Q: The most distinctive feature of this site is a lysine on a target helix, which the starting binder engages twice. The target is a DUF2935 domain-containing protein from the Terrabacteria group, and the binder is a 64-residue minibinder of three helices and a leading loop.
Target: MYDLDIIKEIRFWTEIMRDHAEFQYTNLSPNETDVIKSAAYYMDLFKELHSEVGESNGQLSVEQVEGLISKNKIALMRFIEFKKTLMARLMKCEIKLGMPPSFVNHMINEAMEFYLVLCLADGTVSYDHTLENLRLHKIWLPDASGHASFIASDLDAVETSYIKEADEFVKKFDGLFKKAFEMYKMFERIGLNNGALRHFNSQVEHTLDDFICYLEKIEKLRKGCNVYGTGSLTPLAPGHMIREEQYYLYRVKALK
Starting binder: MPYAFNGNMTEEEFRAAFMKSAKKMKKVAEEEKDDGGDDLAKLTLEELKEREIEILQEAFEDLR

Co-folded model of the target and the binder:
Amino acid sequence: MYDLDIIKEIRFWTEIMRDHAEFQYTNLSPNETDVIKSAAYYMDLFKELHSEVGESNGQLSVEQVEGLISKNKIALMRFIEFKKTLMARLMKCEIKLGMPPSFVNHMINEAMEFYLVLCLADGTVSYDHTLENLRLHKIWLPDASGHASFIASDLDAVETSYIKEADEFVKKFDGLFKKAFEMYKMFERIGLNNGALRHFNSQVEHTLDDFICYLEKIEKLRKGCNVYGTGSLTPLAPGHMIREEQYYLYRVKALK
Amino acid sequence: MPYAFNGNMTEEEFRAAFMKSAKKMKKVAEEEKDDGGDDLAKLTLEELKEREIEILQEAFEDLR
């Protein structure tokens, strides 16, 4: 198990959850008034939870840490149900939200990962899994592929070279996911092969390093409005993705 | 080394850990004032425990 720093984890994850709510808020049609109010509520909720941790200097009592964990669990239970509702309505074509249901599904996976981290921190579950390395890849590789797909779809069609770069990352992450999925099944049946796993982790790390560089480039170009894209492709979008890919990279390196 | 999710816990230890978590969450939900109906505050401890288990089952495909 990696060295769990629950305060650092809550700081990372509450910012990620707040960003999810902001993306939902800004991509809803104005006619979705009730859903917009709900998205705004979650944006404020996770902003407040982030502030509670971001302002601490590491001097929290055991009771204060336990309280933060329980507050975030409650917030996540509500937010996961909200996301599931959005995804279900998208799948039925019953809501005007400018993101695909698979993207919401990735946000749900992330919220559940944050929930798991909270449960590890308070002892609700114990954590000693030979295949944890591959479990992480099964979550984060589709997310990375989805991030690259989002960039490709929200760049202006005239930005053909940047779109092509994003499409190449989609292919790389999809290929890595396919291998991770098969390795999970093979290792489950036959047992762990440490050499093959270490090599795979190096391939993932290399691809993530390249993708982070690409995302940093896109973020900078959008800040300066030097490349064209939809209003959904704000600098926050690649910035959010960078933080998630850096977290994934951190988790992979911690399992070596 | 091996992931001991439920593998190292007896059924009683597993159940107790989830009930302890549910008790703390219930207290937090009851102290909240502005959620316009307080739907989680109305859940029993068993219902909160089941919600937590469902989330973790989805995260791992199988907790038990």
């Amino acid at each position: 198990m990696y060295d769990l720093d629950i305060i650092k984890e809550i700081r990372f994850w509450t910012e990620i959850m707040r960003d999810h709510a902001e993306f939902q808020y800004t991509n809803l049609s104005p006619n979705e008034t009730d859903v917009i109010k709900s998205a705004a509520y979650y944006m404020d909720l996770f902003k407040e939870l982030h502030s509670e941790v971001g302002e601490s200097n590491g001097q929290l009592s055991v009771e204060q840490v336990e309280g933060l964990i329980s507050k975030n669990k409650i917030a996540l239970m509500r937010f996961i149900e909200f996301k599931k509702t959005l995804m279900a309505r998208l799948m039925k074509c019953e809501i005007k939200l400018g993101m695909p249901p698979s993207f919401v599904n990735h946000m749900i996976n992330e919220a559940m990962e944050f929930y798991l981290v909270l449960c590890l921190a308070d002892g609700t579950v114990s954590y000693d899994h030979t295949l944890e390395n591959l479990r992480l890849h099964k979550i984060w590789l589709p997310d990375a592929s989805g991030h690259a797909s989002f960039i490709a779809s929200d760049l202006d069609a005239v930005e053909t070279s940047y779109i092509k770069e994003a499409d190449e990352f989609v292919k790389k992450f999809d290929g890595l996911f396919k291998k991770a999925f098969e390795m999970y099944k093979m290792f489950e049946r036959i047992g762990l092969n440490n050499g093959a796993l270490r090599h795979f982790n190096s391939q993932v790390e290399h691809t993530l390093d390249d993708f982070i560089c690409y995302l940093e480039k896109i973020e900078k170009l959008r800040k300066g409005c030097n490349v064209y894209g939809t209003g959904s492709l704000t600098p926050l979008a690649p910035g959010h993705m960078i933080r998630e890919e850096q977290y994934y990279l951190y988790r992979v390196k911690a399992l070596k | 080394m091996p992931y001991a999710f439920n593998g190292n816990m007896t059924e009683e230890e597993f159940r107790a850990a989830f009930m302890k978590s549910a008790k703390k969450m219930k207290k937090v939900a009851e102290e909240e004032k502005d959620d316009g109906g307080d739907d989680l505050a109305k859940l029993t401890l068993e219902e909160l425990k089941e919600r937590e288990i469902e989330i973790l089952q989805e995260a791992f495909e199988d907790l038990r």
What surrounds that lysine?

A: It is K73. The binder's E52 forms a salt bridge with it, and the binder's S21 a hydrogen bond. Beside it lies a greasy patch of target residues I74, M77, Y115, L116 and C119; further along, the target loop G123 to D128 meets the binder's leading loop. Everything here, structures and verdicts on binding alike, is computed from predicted complexes, not measured.

Q: Start with L56->W. L56 sits on binder helix 3 and packs against target Y115, L116 and C119. What does the mutation do?

A: It is predicted to be strongly deleterious, so the starting design remains the reference. The model doesn't settle on a trustworthy arrangement for W56, so no new contacts can be read. A likely reason is that the much bulkier indole doesn't fit where leucine did.

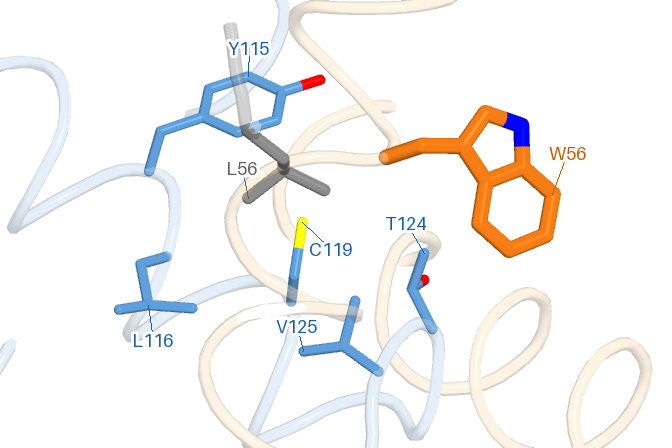
L56->W with the old side chain in gray, the new one in orange and target residues, including Y115, L116 and C119, in blue, the variant laid onto the earlier pose. The close-ups each come from a single predicted structure, whose polar contacts are dashed; only those that persist from model to model count as bonds in the text.

Q: The next mutation is D39->E, on helix 2. D39 has no steady contact with the target. Does one extra methylene matter?

A: The predicted effect is positive, and E39 joins the reference. E39 itself still makes no steady contact. The changes are in the binder's leading loop: N6 now packs on target V125 and hydrogen-bonds to the backbone of S126, and M9 reaches S126. The contacts don't show how position 39 would cause that.

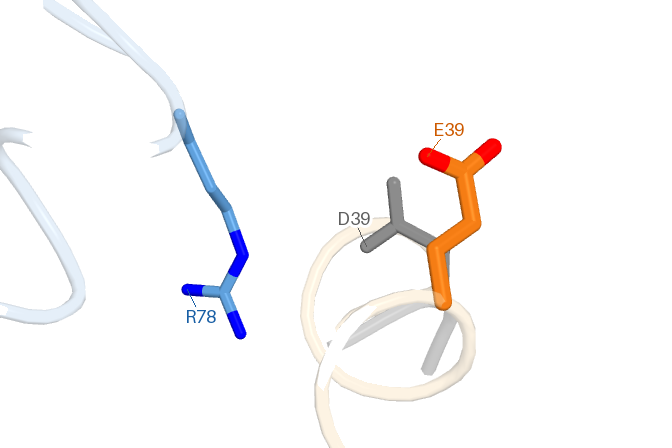
D39->E on binder helix 2, with target R78 drawn.

Q: Now E52->Q, at the residue that holds K73. E52 also hydrogen-bonds to target Y115 and packs on Y115 and C119.

A: Computed binding goes down sharply, and the reference keeps E52. Q52 still hydrogen-bonds to Y115 and packs on it, but the K73 salt bridge and the C119 contact are gone. The probable cause is charge: a neutral amide cannot pair with lysine as a carboxylate does.

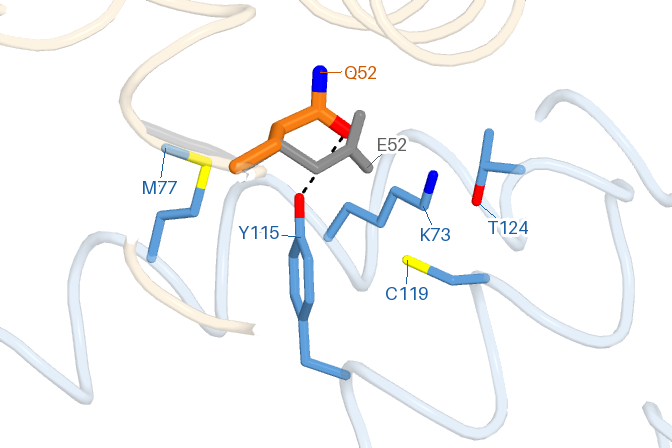
E52->Q on binder helix 3, with target K73, Y115 and C119 among the residues drawn.

Q: What about L40->I? L40, on helix 2, packs on target I74, M77 and R78.

A: This one is predicted to be neutral, and the reference stays unchanged. I40 touches the same three residues, which fits swapping one aliphatic side chain for another of equal size. Some contacts from the leading loop to V125 and S126 disappear, with no clear effect on the verdict.

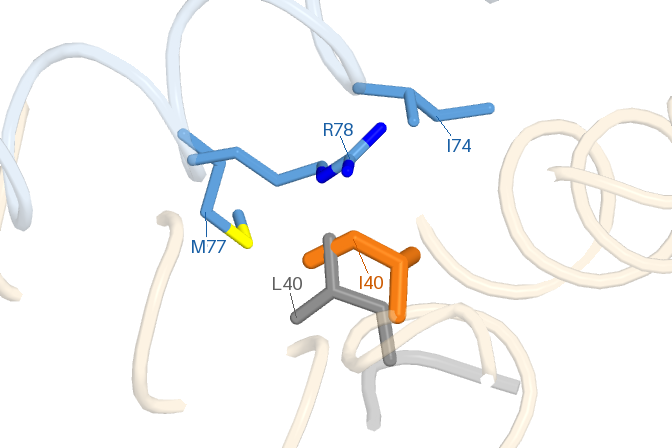
L40->I on binder helix 2, with target I74, M77 and R78.

Q: This step pairs V28->A with I55->L. V28, on helix 1, packs on target S70, K71 and I74; I55, on helix 3, packs on M77, I80, M112 and Y115.

A: The pair comes out far behind in the prediction, so neither is kept. A28 no longer reaches I74, and L55 no longer reaches M77. Lost hydrophobic contact may be to blame, but the step can't say which mutation does the harm.

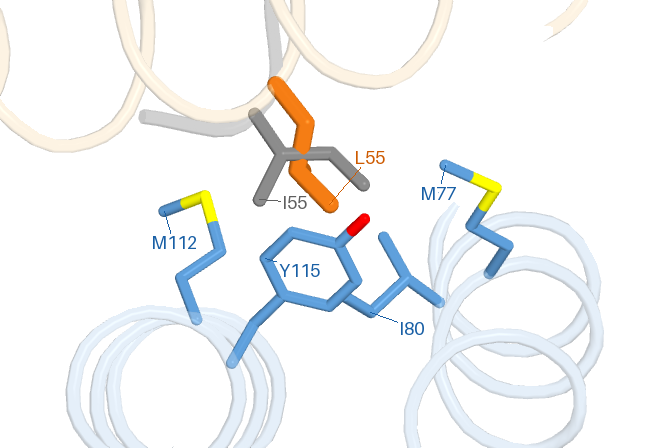
I55->L, from the paired step, with target M77, I80, M112 and Y115.

Q: Turn to the leading loop and N8->L. N8 hydrogen-bonds to target S126.

A: The mutation is predicted to be strongly deleterious, and N8 stays in the reference. L8 packs on S126 and Y127 but makes no hydrogen bond. Leucine's side chain has no polar group to offer, which probably costs more here than the added grease returns.

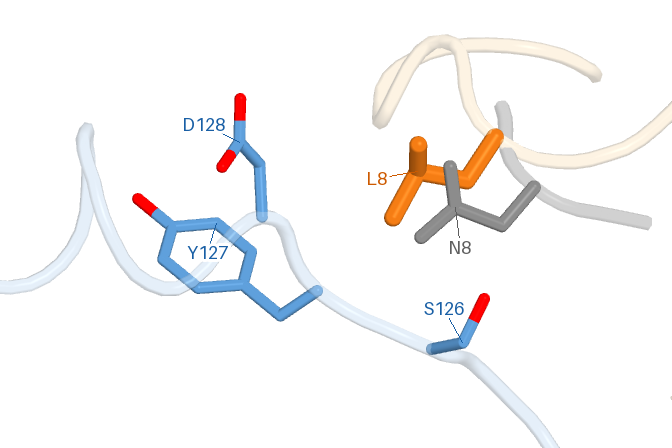
N8->L in the binder's leading loop, with target S126, Y127 and D128.

Q: In the same loop, A4->M and F5->V come together. A4 only grazes target Y127, while F5 packs on V125 and pairs backbone to backbone with S126.

A: The pair comes out behind, and the reference is unchanged. M4 takes over packing on V125, while V5 keeps only a slight touch on S126. The smaller side chain at position 5 may be the weakness, though the two mutations aren't separated here.

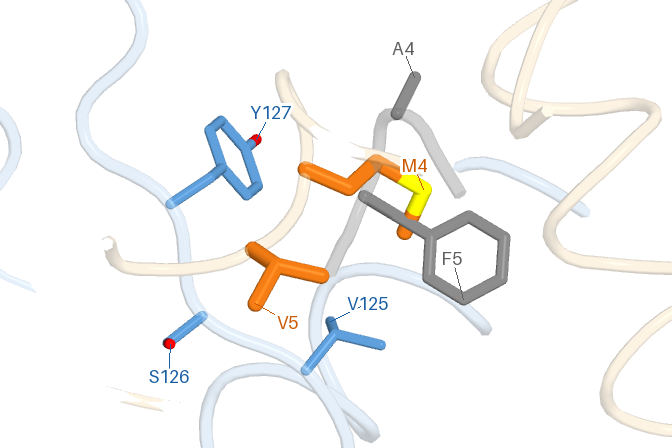
A4->M and F5->V, the old binder laid onto the new pose, with target V125, S126 and Y127.

Q: Would a longer side chain help with A59->M? A59, on helix 3, lies close to target M112 with little real contact.

A: The predicted effect is negative, and A59 remains. M59 does pack on M112, E113 and L116, yet F5 and N6 lose their contacts with V125 and S126. More contact at one position evidently isn't enough, and the contacts alone don't explain why.

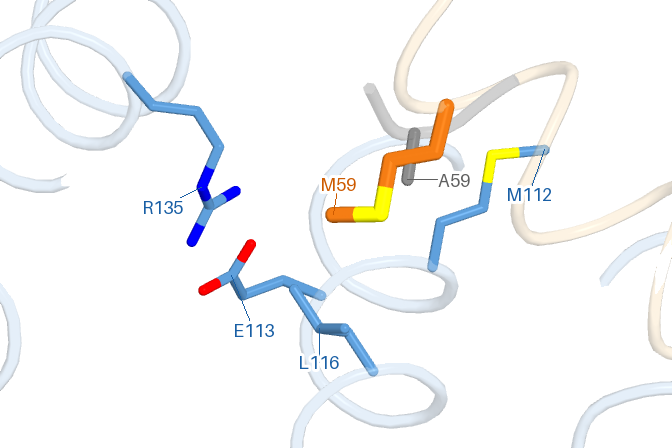
A59->M on binder helix 3, with target M112, E113 and L116 among the residues drawn.

Q: One position along is F60->V. F60 packs on target Y127 and R135.

A: Computed binding goes down, so the reference keeps F60. V60 still packs on Y127 but loses R135. Valine is smaller and has no aromatic ring, which plausibly leaves too little surface for both.

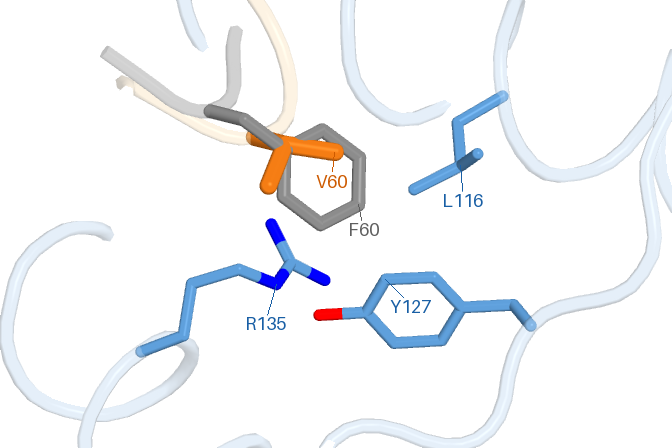
F60->V on binder helix 3, with target L116, Y127 and R135.

Q: Here N8->L returns, now joined by V28->A. N8 hydrogen-bonds to target S126; V28 packs on S70, K71 and I74.

A: Together they come out far behind, and neither is adopted. L8 hardly meets S126, and A28 keeps only S70. N8->L alone was already strongly negative against this same reference, so the share owed to V28->A stays unclear.

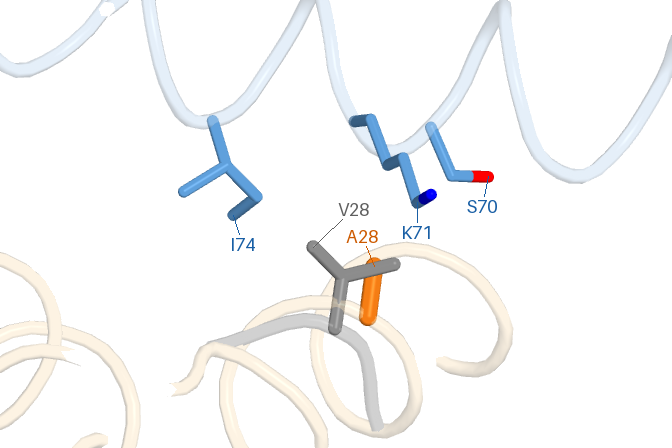
V28->A, from the paired step, with target S70, K71 and I74.

Q: Another pair: E52->Q with L63->S. E52 has its K73 salt bridge and Y115 hydrogen bond; L63, near the end of helix 3, packs on target R135, K138 and Y184, and its backbone hydrogen-bonds to K138.

A: The prediction is strongly negative, leaving the reference as it was. Q52 again lacks the salt bridge, and S63 packs only on R135, though the backbone bond to K138 survives. The missing charge at 52 is a likely contributor, since E52->Q alone fared similarly; the effect of L63->S can't be isolated.

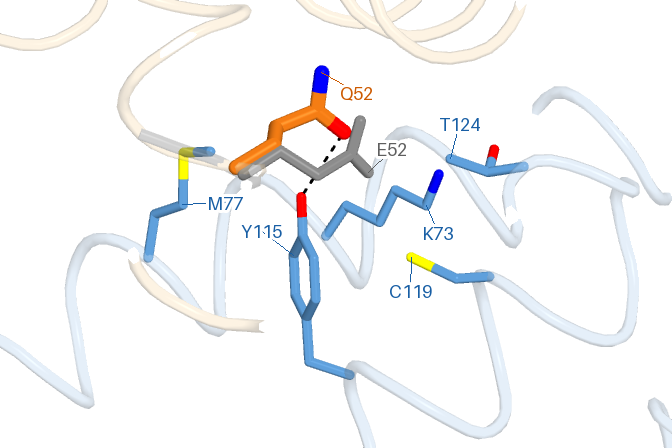
E52->Q, from the paired step, with target K73, M77 and Y115 among the residues drawn.

Q: Back to position 5, with F5->A alone. F5 packs on target V125 and shares a backbone-to-backbone hydrogen bond with S126.

A: It is predicted to be deleterious, and F5 stays. A5 has no steady target contact, and N6 loses V125 and S126 as well. Losing a large hydrophobic side chain is the simplest explanation.

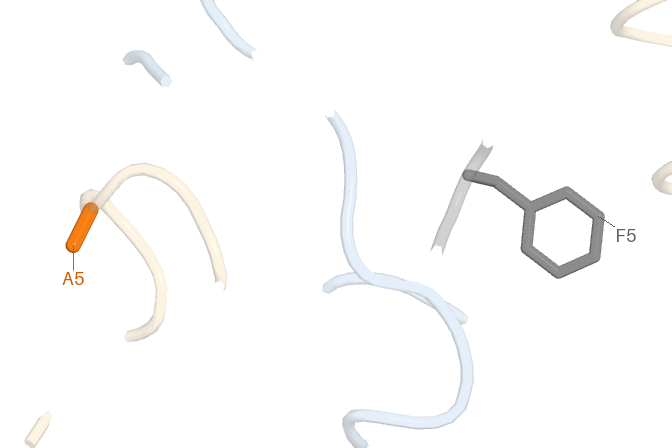
F5->A in the leading loop, the old binder laid onto the new pose, with no target residue close enough to be drawn.

Q: This step joins K24->R and G37->T. K24, on helix 1, packs on and salt-bridges target E66; G37, on helix 2, only brushes R78.

A: The pair comes out ahead, and the reference now carries R24, T37 and E39. R24 still packs on E66 but forms its salt bridge with D122, while T37 has no steady contact. Arginine keeps the positive charge that suits these acids, a plausible help, but the gain belongs to the pair.

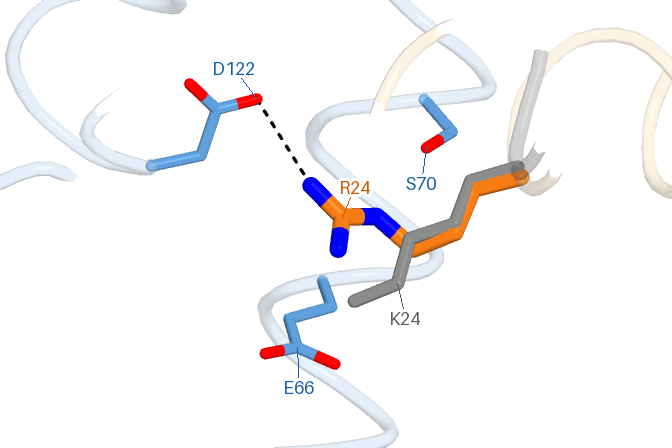
K24->R, from the paired step, with target E66, S70 and D122.

Q: Does N8->L behave differently on this new reference? N8 now pairs backbone to backbone with target S126, packs on S126 and Y127, and hydrogen-bonds through its side chain to the backbone of Y127.

A: It still comes out behind, though less severely than before, and N8 is retained. L8 only skims S126, and F5 loses V125. Once more the likely cost is replacing a polar side chain with one that cannot hydrogen-bond.

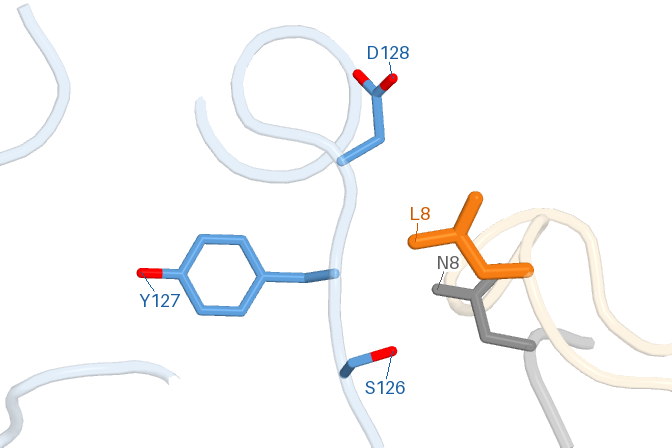
N8->L on the updated reference, with target S126, Y127 and D128.

Q: Next is L63->F. In this reference, L63 has no steady target contact.

A: Computed binding goes down, and L63 stays. F63 gains packing on R135, K138 and Y184, and the binder's R64 forms a salt bridge with target E188, but F60 lets go of Y127. The contacts mostly improve, so they don't account for the verdict.

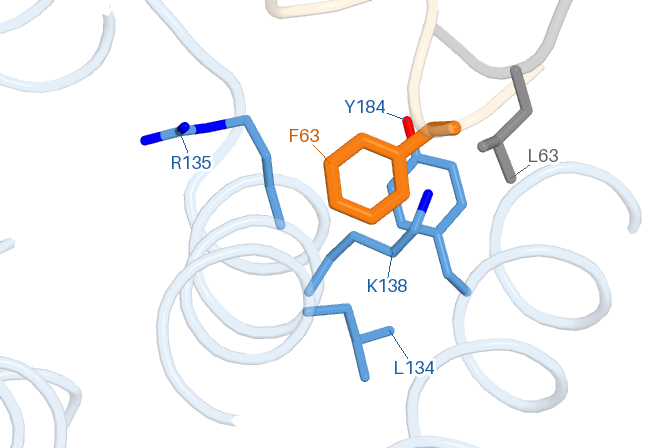
L63->F, the old binder laid onto the new pose, with target R135, K138 and Y184 among the residues drawn.

Q: And V28->L, tested alone? V28 packs on target S70, K71 and I74.

A: It is predicted to be strongly deleterious, so V28 is kept. L28 touches the same three residues, so the contact list offers no explanation. Leucine's extra bulk could be poorly tolerated there, but that is only a guess.

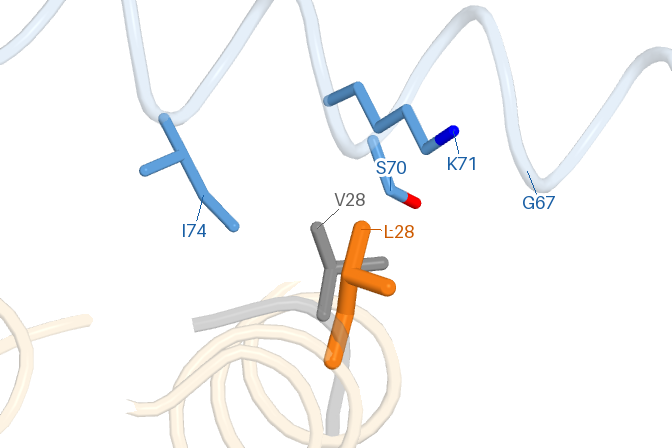
V28->L on binder helix 1, with target G67, S70, K71 and I74.

Q: F5->R puts a charge where F5 packs on target V125 and pairs with the S126 backbone.

A: The variant falls far behind in the prediction, and the reference holds on to F5. R5 finds no steady contact, and F60 loses Y127. A charged side chain is a poor match for hydrophobic V125, which probably contributes.

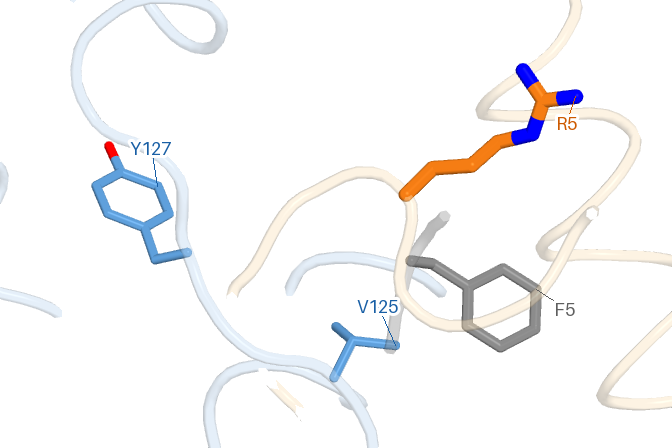
F5->R in the leading loop, with target V125 and Y127.

Q: Now D35->E, on helix 2, where D35 has no steady target contact.

A: The mutation is predicted to be beneficial, and E35 enters the reference. E35 touches nothing steadily either; the visible gain is a salt bridge from the binder's E32 to target K71. How position 35 would bring that about isn't evident.

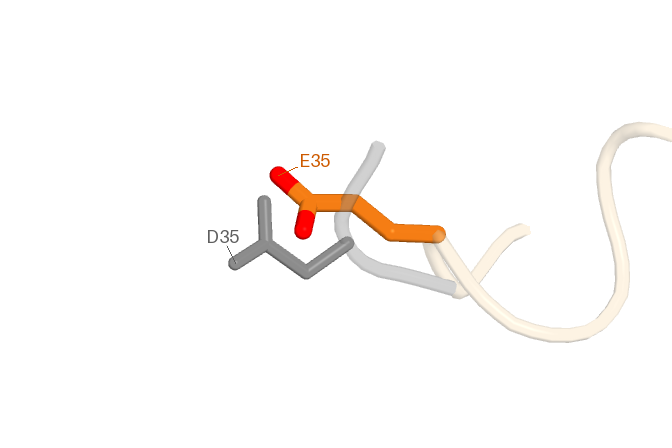
D35->E on binder helix 2, with no target residue close enough to be drawn.

Q: Which design stands at the end?

A: The one carrying K24->R, D35->E, G37->T and D39->E, predicted to be far better than the start. Whether it truly binds is unknown.
Final binder: MPYAFNGNMTEEEFRAAFMKSAKRMKKVAEEEKDEGTDELAKLTLEELKEREIEILQEAFEDLR

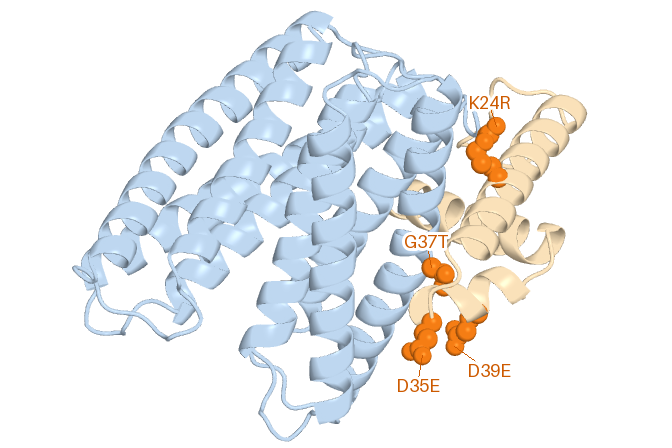
The whole final complex, target in pale blue and binder in pale orange, with side chains that differ from the start as orange spheres.

Q: So what does this target want from a binder?

A: The predictions favor an acid at 52, facing target K73 and Y115; glutamine fails alone and in company. Next to it, they favor leucine over tryptophan at 56, against Y115, L116 and C119. On helix 1, valine suits position 28 against S70, K71 and I74: leucine is much worse, while alanine was tried only in pairs. A positive charge at 24 suits E66 and D122, with arginine's advantage over lysine still tied to T37.

In the leading loop, they favor phenylalanine at 5 and asparagine at 8, near V125, S126 and Y127. Avoid small or charged replacements at 5, and leucine at 8. On helix 3, keep the aromatic ring at 60 for Y127, and don't enlarge A59 or L63 just to collect contacts. Position 40 accepts leucine or isoleucine. Glutamate beats aspartate at 35 and 39, for reasons the contacts leave open.